Student: How does a nanobody grip a site that combines a glutamate-rich helix with strands bearing hydrophobic and basic side chains? The target is an excisionase family DNA binding protein from Maribacter.

Target sequence: MLKKTTQVDHVSAEDLTRTILDGVEQKINAFEERLTSKEPPEFLNRNQVANYLGISLPTVHDWSKKGILKPYKIGNRVRYRREDIIATLERSRES

Starting nanobody: QVQLQESGGGLVQPGGSLRLSCAASGTIRLSYKVGWYRQAPGKERELVASIIRSGRTVYAESVEGRFTISRDNVKNTLYLQMNSLKPEDTAMYYCRDKSRNSWGQGTQVTVSS

Structure prediction before any mutation:
């Protein structure tokens, strides 16, 4: 019968490995977030949309209500997918 | 290649609820950004909700407050809880792993009286 005679906690090889892997995962997540900040943003605010499409802020609002633009919620903030904005622009240029 | 399997679709009355699940198969883990898309007949496929590994979520305004996206990184599963369903929510729902640009086969959700 093996009995642990000490009350002092110690880190097993498995516990140490898990701790290291958790730390690596956290750094990978932080790295992924830094990489996404260097790419074109996936979501745009109303001002960015207005500038990109060459329209006024009231028009952005009106087009959202009409379904021409698809608004998204991130917390309490309203955003627009850059891909949707590009598609809207490409449709207007084809006409 | 990631294999994604959706489940939980079906026929439900307006005001009802459904919970969609998406499991990634094999040793492949869900990536940093994953989400649910839907496509109604005659319409383009649209983003419904997405979630990143840390838990930050995005919702289409049309479903905000009614749908809840979540992920279980241990079980490697993505969920969509759909409450207060409306006929306009009728569509084929797809799970997507955006980082790998991988799609599931889809699960049908039909909301009718």
């Amino acid at each position: 019968m093996l009995k642990k005679t000490t009350q002092v906690d110690h880190v097993s090889a498995e516990d140490l490995t898990r701790t290291i892997l958790d730390g690596v995962e956290q750094k990978i997540n932080a790295f992924e977030e830094r990489l996404t900040s260097k790419e074109p943003p996936e979501f745009l605010n109303r001002n960015q949309v207005a500038n990109y499409l060459g329209i006024s802020l009231p028009t952005v609002h009106d087009w959202s209500k009409k379904g021409i633009l698809k608004p998204y919620k991130i917390g309490n903030r309203v955003r627009y997918r850059r891909e949707d904005i590009i598609a809207t622009l490409e449709r207007s240029r084809e006409s | 290649q990631v294999q994604l399997q959706e489940s939980g679709g079906g026929l439900v009355q307006p005001g009802g609820s459904l919970r969609l699940s998406c499991a990634a198969s094999g040793t492949i883990r869900l990536s940093y950004k994953v989400g649910w898309y839907r496509q109604a007949p005659g319409k383009e496929r649209e983003l419904v909700a997405s979630i990143i590994r840390s838990g930050r979520t995005v919702y289409a305004e049309s479903v905000e407050g009614r749908f809840t996206i979540s992920r279980d990184n241990v079980k490697n599963t993505l969920y969509l809880q759909m409450n207060s369903l409306k006929p306009e929510d009728t569509a084929m729902y797809y799970c997507r792993d955006k980082s790998r640009n991988s799609w599931g086969q889809g699960t049908q959700v039909t909301v009718s009286s």

Tutor: It has to suit both charged and greasy surfaces. Every structure here is predicted, and the outcomes are computed from those structures rather than measured. Numbering runs sequentially along each chain, not by an antibody scheme.

Student: Binder Lys33 forms a salt bridge with target Glu42, while Arg53 bonds to target Asn29 and Glu32. What about lysine 33 to arginine with arginine 53 to tyrosine?

Tutor: That mutant is predicted to be very harmful. No reliable pose emerges, and neither replacement can be singled out.

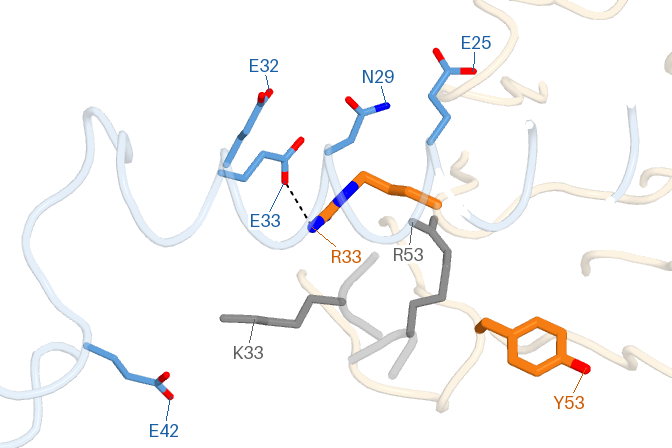
Lysine 33 to arginine and arginine 53 to tyrosine near target Glu32 and Glu42, with old side chains gray, new ones orange and target residues blue. Each close-up shows one of several predicted models, with close polar atoms joined by dashes; the description keeps to bonds found in a majority of the models.

Student: Binder Tyr32 rests against target Glu32 and Glu33, and Ile52 grazes the latter. Suppose we change tyrosine 32 to methionine and isoleucine 52 to tyrosine?

Tutor: The pair is predicted to be harmless, without improving on the start. Met32 keeps target Glu32, and Tyr52 hydrogen-bonds to target Glu42, perhaps offsetting lost packing.

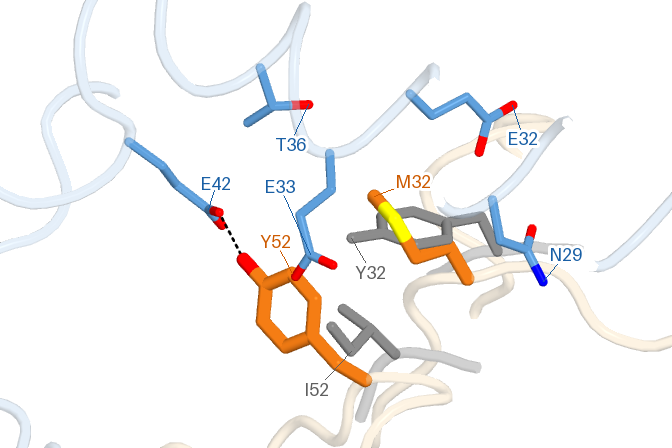
Tyrosine 32 to methionine and isoleucine 52 to tyrosine near target Glu32, Glu33 and Glu42.

Student: Still beside the target helix, what of isoleucine 52 to leucine with arginine 53 to tyrosine?

Tutor: This is predicted to be severely harmful, leaving no dependable pose. Both Tyr53 mutants fare badly, so a rigid ring may fit poorly there.

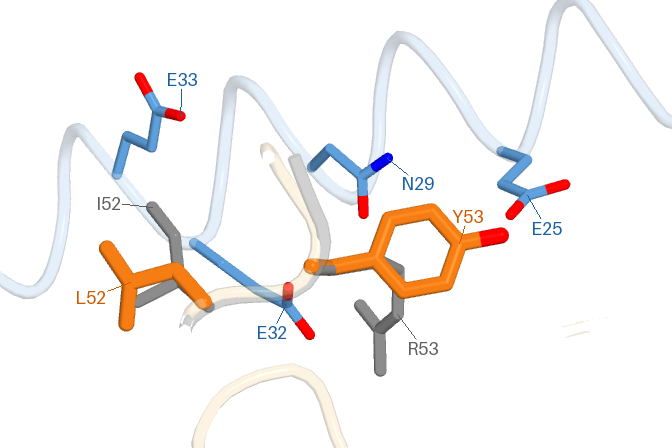
Isoleucine 52 to leucine and arginine 53 to tyrosine, overlaid on the earlier pose near target Asn29 and Glu32.

Student: Binder Val58 nestles against target Phe43, Tyr72 and Ile74, while Lys98 pairs with target Glu83 near Arg81. How about valine 58 to leucine and lysine 98 to asparagine?

Tutor: Together they are predicted to be very harmful, with no convincing complex. Leucine may crowd the hydrophobic patch, or the salt bridge may be missed.

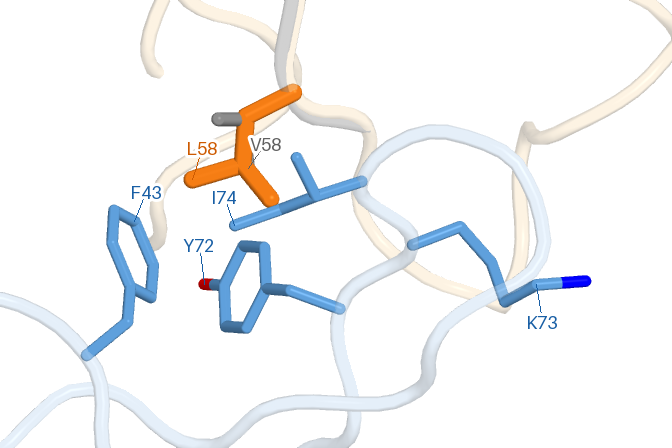
Valine 58 to leucine, overlaid on the earlier pose beside target Phe43, Tyr72 and Ile74.

Student: Binder Tyr59 bonds backbone to backbone with target Lys73. What if tyrosine 59 to phenylalanine accompanies tyrosine 32 to glutamate, against the helix?

Tutor: The effect is predicted to be strongly harmful, and the pose becomes uncertain. Target Glu32 and Glu33 plausibly repel the added negative charge.

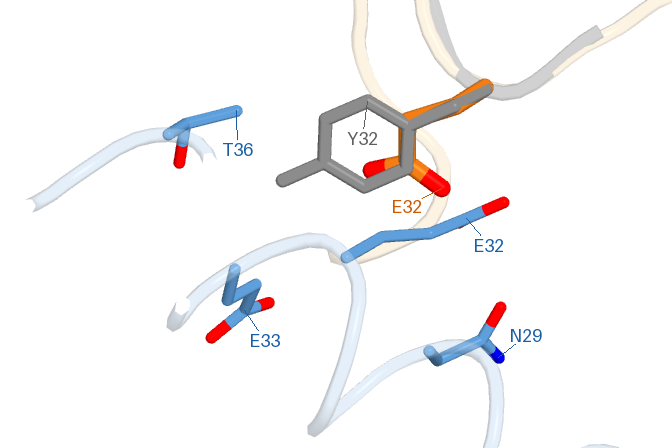
Tyrosine 32 to glutamate, overlaid on the earlier pose near target Glu32 and Glu33.

Student: Binder Ser54 just brushes target Glu33. And serine 54 to asparagine with tyrosine 59 to lysine?

Tutor: They are predicted to be harmless, so the start remains the current lead. Asn54 makes no lasting contact. Lys59 keeps the backbone bond, which needs no particular side chain.

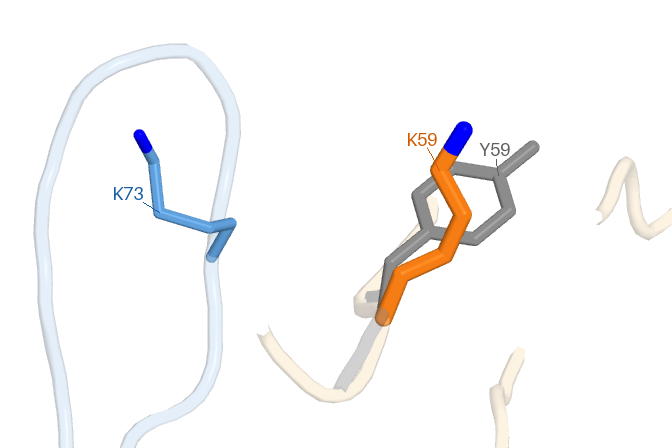
Tyrosine 59 to lysine beside target Lys73.

Student: Back at target Glu32 and Glu33, what about the binder's tyrosine 32 to isoleucine and isoleucine 52 to glutamine?

Tutor: This mutant is predicted to be helpful and becomes the current lead. Ile32 lies against target Glu32, and Gln52 only skims target Glu33. Those contacts don't explain the gain.

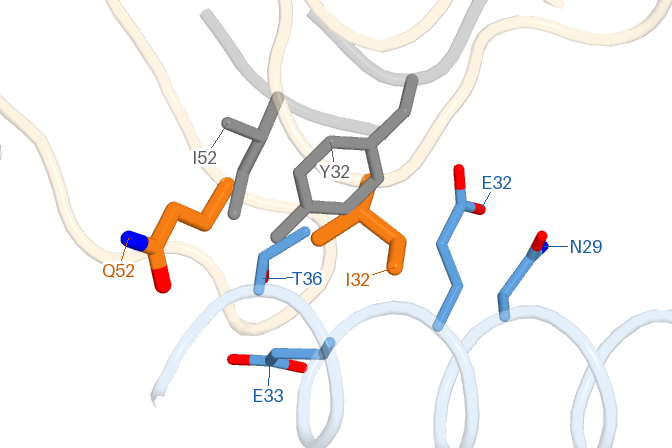
Tyrosine 32 to isoleucine and isoleucine 52 to glutamine near target Glu32 and Glu33.

Student: At the target's hydrophobic patch and Lys73, how do valine 58 to tyrosine and tyrosine 59 to lysine fare?

Tutor: They are predicted to be very harmful, giving no trustworthy pose. Lys59 is tolerated in an earlier mutant, so bulk at 58 is the likelier cause.

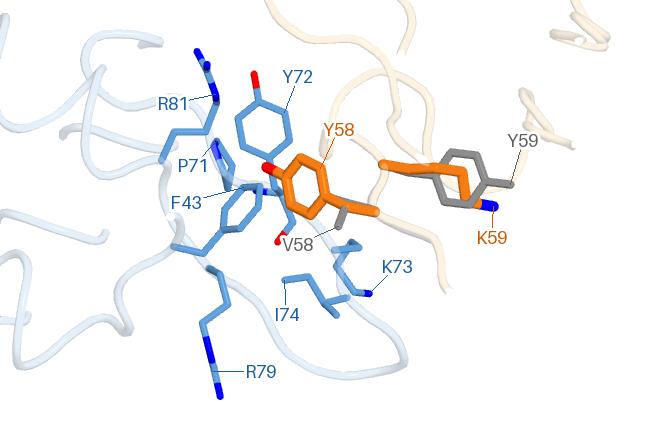
Valine 58 to tyrosine and tyrosine 59 to lysine, overlaid on the earlier pose near target Phe43, Tyr72 and Lys73.

Student: Binder Arg53 now leans on target Asn29, and Thr57 grazes target Lys73 and Ile74. What about arginine 53 to glycine, threonine 57 to proline and tyrosine 59 to isoleucine?

Tutor: The trio is predicted to be helpful, and all three carry forward. Ile59 keeps the backbone bond as the pose shifts. Binder Arg29 gains a salt bridge to target Asp22, Ile32 reaches target Ala30, and Leu47 meets target Phe43, while binder Lys33 and Lys98 lose their bridges. Flexible glycine and rigid proline may reshape CDR2, but no replacement is isolated.

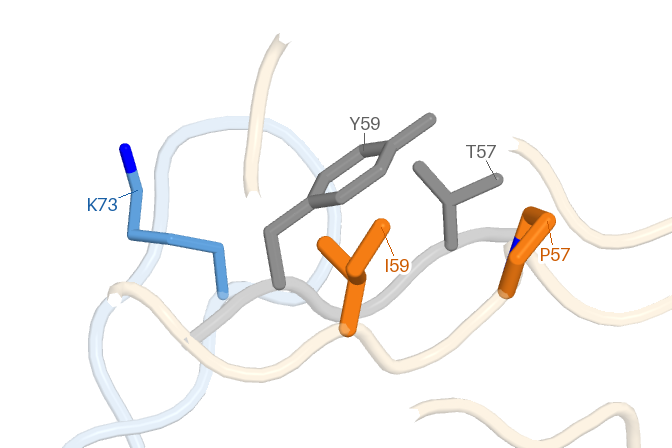
Threonine 57 to proline and tyrosine 59 to isoleucine beside target Lys73.

Student: Binder Arg29 touches target Asp22 and Glu25, Ile32 covers target Asn29, Ala30 and Glu33, and Pro57 skims the target strand. Consider arginine 29 to histidine, isoleucine 32 to serine and proline 57 to methionine.

Tutor: That is predicted to be harmless, and the current lead stays. Ser32 loses steady contact, but His29 finds target Arg18, and binder Arg56 and Ile59 settle against the strand, possibly compensating.

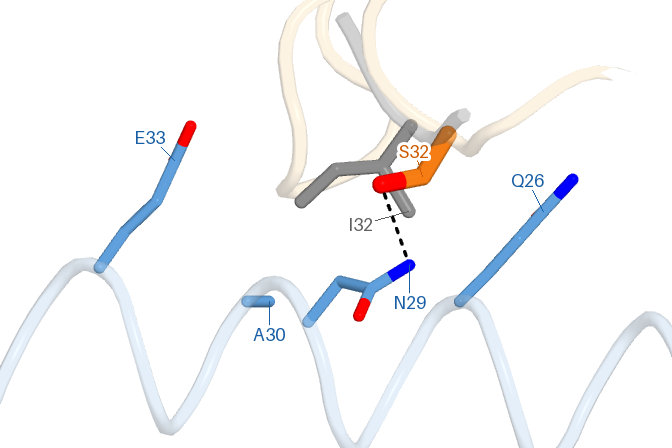
Isoleucine 32 to serine near target Asn29, Ala30 and Glu33.

Student: Binder Arg56 lightly touches target Ile74 and Gly75. What of arginine 56 to histidine, with isoleucine 32 to serine at the helix and valine 58 to tryptophan at the patch?

Tutor: The combination is predicted to be severely harmful, with no credible pose. Again, a larger residue at 58 probably lacks room.

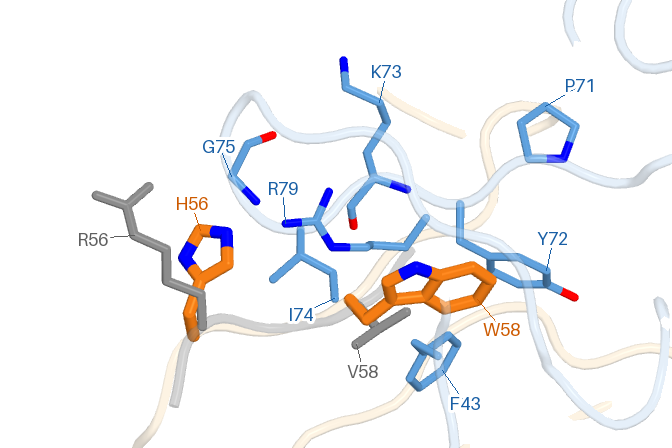
Valine 58 to tryptophan and arginine 56 to histidine, overlaid on the earlier pose near target Phe43, Tyr72 and Ile74.

Student: Suppose both helix contacts change, arginine 29 to glycine and isoleucine 32 to methionine?

Tutor: This is predicted to be very harmful, and the binder cannot be placed reliably. Met32 is tolerated in an earlier background, which points tentatively to losing the side chain at 29.

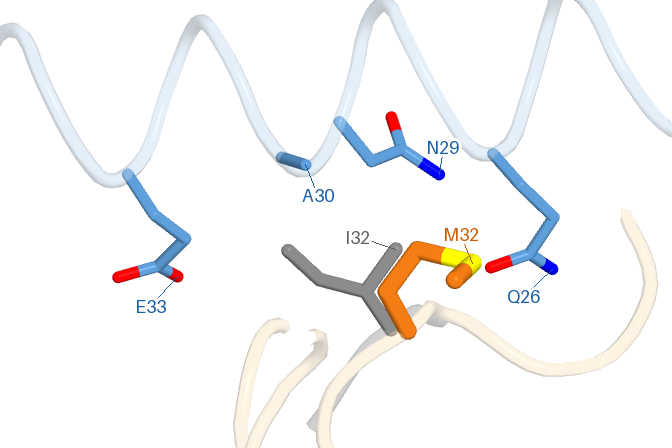
Isoleucine 32 to methionine, overlaid on the earlier pose near target Asn29, Ala30 and Glu33.

Student: Binder Leu30 scarcely reaches target Gln26. How about leucine 30 to glutamine with arginine 29 to histidine?

Tutor: These are predicted to be strongly harmful, leaving the pose unresolved. His29 also appears in a harmless mutant, so Gln30 or the combination may disturb CDR1.

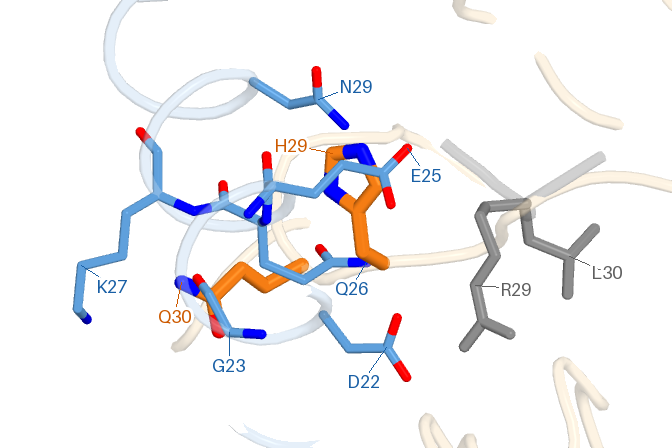
Arginine 29 to histidine and leucine 30 to glutamine, overlaid on the earlier pose near target Asp22, Glu25 and Gln26.

Student: What if residues facing the helix and strand revert: isoleucine 32 to tyrosine, proline 57 to threonine and isoleucine 59 to tyrosine?

Tutor: Reverting is predicted to be harmful. The backbone bond survives, but Tyr32 contacts only target Asn29, and binder Glu64 loses a salt bridge to target Lys73. Either loss could contribute.

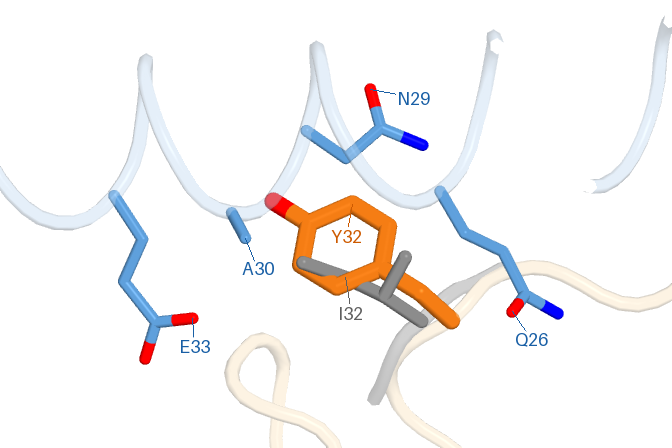
Isoleucine 32 to tyrosine near target Asn29, Ala30 and Glu33.

Student: Binder Ser99 in CDR3 grazes target Glu33, and Arg29 still pairs with target Asp22. And arginine 29 to proline with serine 99 to glutamine?

Tutor: That mutant is predicted to be very harmful. Neither new residue holds a contact, the pose moves, and Ile32 leaves target Ala30 and Glu33. Proline removes the charge and may distort CDR1.

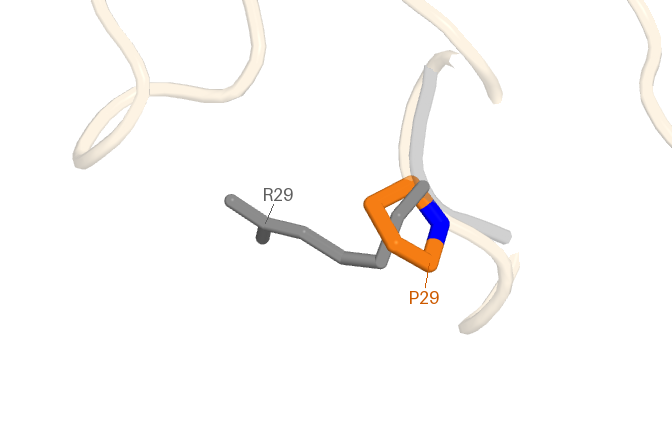
Arginine 29 to proline, with the old binder overlaid on the new pose and no target residue near enough to draw.

Student: Binder Arg56 and Ser99 only brush the strand and helix. What about arginine 56 to serine and serine 99 to isoleucine?

Tutor: The pair is predicted to be helpful, making this the current lead. Ser56 fits against target Ile74, and Ile99 against target Glu32. Binder Arg29 trades target Asp22 for salt bridges to Glu25 and Glu32 and a hydrogen bond to Asn29. Ile32 loses target Ala30, but binder Arg96 no longer sits near the like-charged target Arg81. Closer packing and better charge pairing may both contribute.

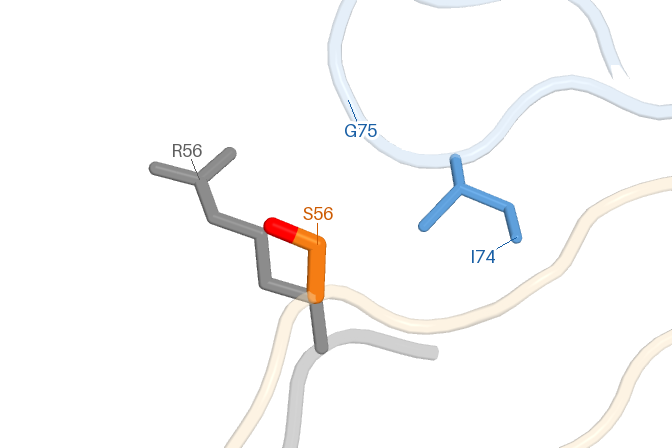
Arginine 56 to serine beside target Ile74 and Gly75.

Student: Binder Lys98 now pairs with target Glu42, and Ile99 touches target Glu32. How do lysine 98 to leucine and isoleucine 99 to phenylalanine fare?

Tutor: They are predicted to be harmful. Phe99 adds target Leu35, but the salt bridge disappears, Ser56 leaves target Ile74, and binder Arg96 again nears target Arg81. The extra packing apparently cannot cover those costs.

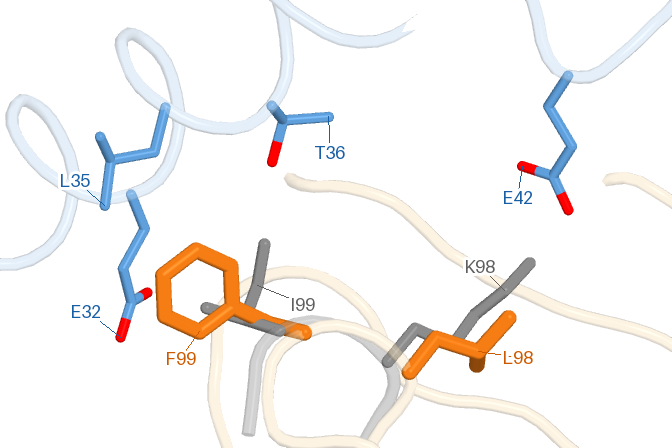
Lysine 98 to leucine and isoleucine 99 to phenylalanine near target Glu32, Leu35 and Glu42.

Student: Binder Gln52 now hydrogen-bonds to target Glu42, and Ile59 to target Lys73's backbone. What of glutamine 52 to isoleucine with isoleucine 59 to tyrosine?

Tutor: Although both are starting residues, restoring them is predicted to be very harmful, with no reliable pose. Isoleucine cannot make glutamine's hydrogen bond, which may matter in this background.

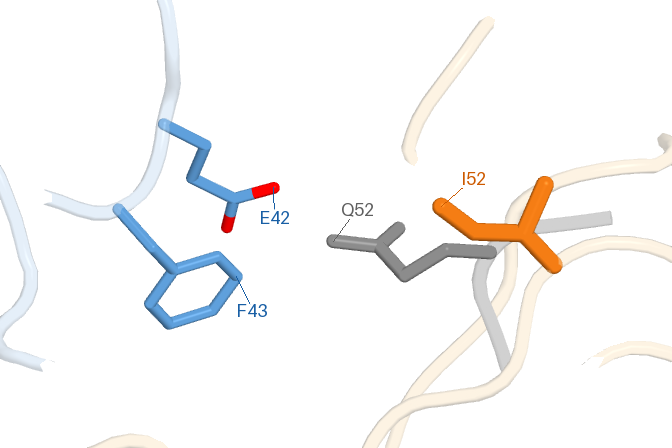
Glutamine 52 to isoleucine, overlaid on the earlier pose near target Glu42 and Phe43.

Student: Which design comes out best?

Tutor: The current lead, carrying Ile32, Gln52, Gly53, Ser56, Pro57, Ile59 and Ile99. It is predicted to be far better than the start, with moderate confidence in its interface.

Its sequence is: QVQLQESGGGLVQPGGSLRLSCAASGTIRLSIKVGWYRQAPGKERELVASIQGSGSPVIAESVEGRFTISRDNVKNTLYLQMNSLKPEDTAMYYCRDKIRNSWGQGTQVTVSS

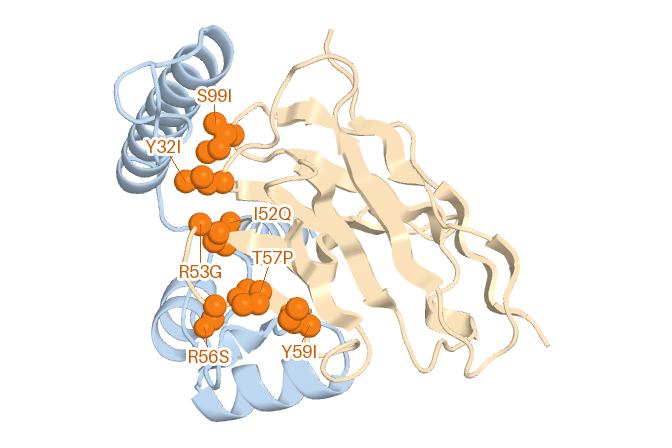
The final complex, with the target pale blue, the binder pale orange and side chains that differ from the start as orange spheres.

Student: So what does this target want from a binder?

Tutor: Along the strand, the predictions favor backbone hydrogen bonds from binder Leu47, Ile59 and Glu61 to target Tyr72, Lys73 and Pro71. Leu47 and a compact Val58 cover the hydrophobic patch, a small Ser56 meets target Ile74, and binder Glu46 and Glu64 pair with target Lys70 and Lys73.

On the acidic side, they favor positive charges and hydrogen-bond donors: binder Arg29 toward target Glu25 and Glu32, and binder Lys33, Lys98 and Gln52 around target Glu42. Aliphatic residues at binder positions 32 and 99 lie against the helix.

They disfavor enlarging binder position 58, placing tyrosine at 53, an acid at 32, or glycine or proline at 29, and removing the partners of target Glu42. Since every mutant combines replacements, each of these preferences remains an inference.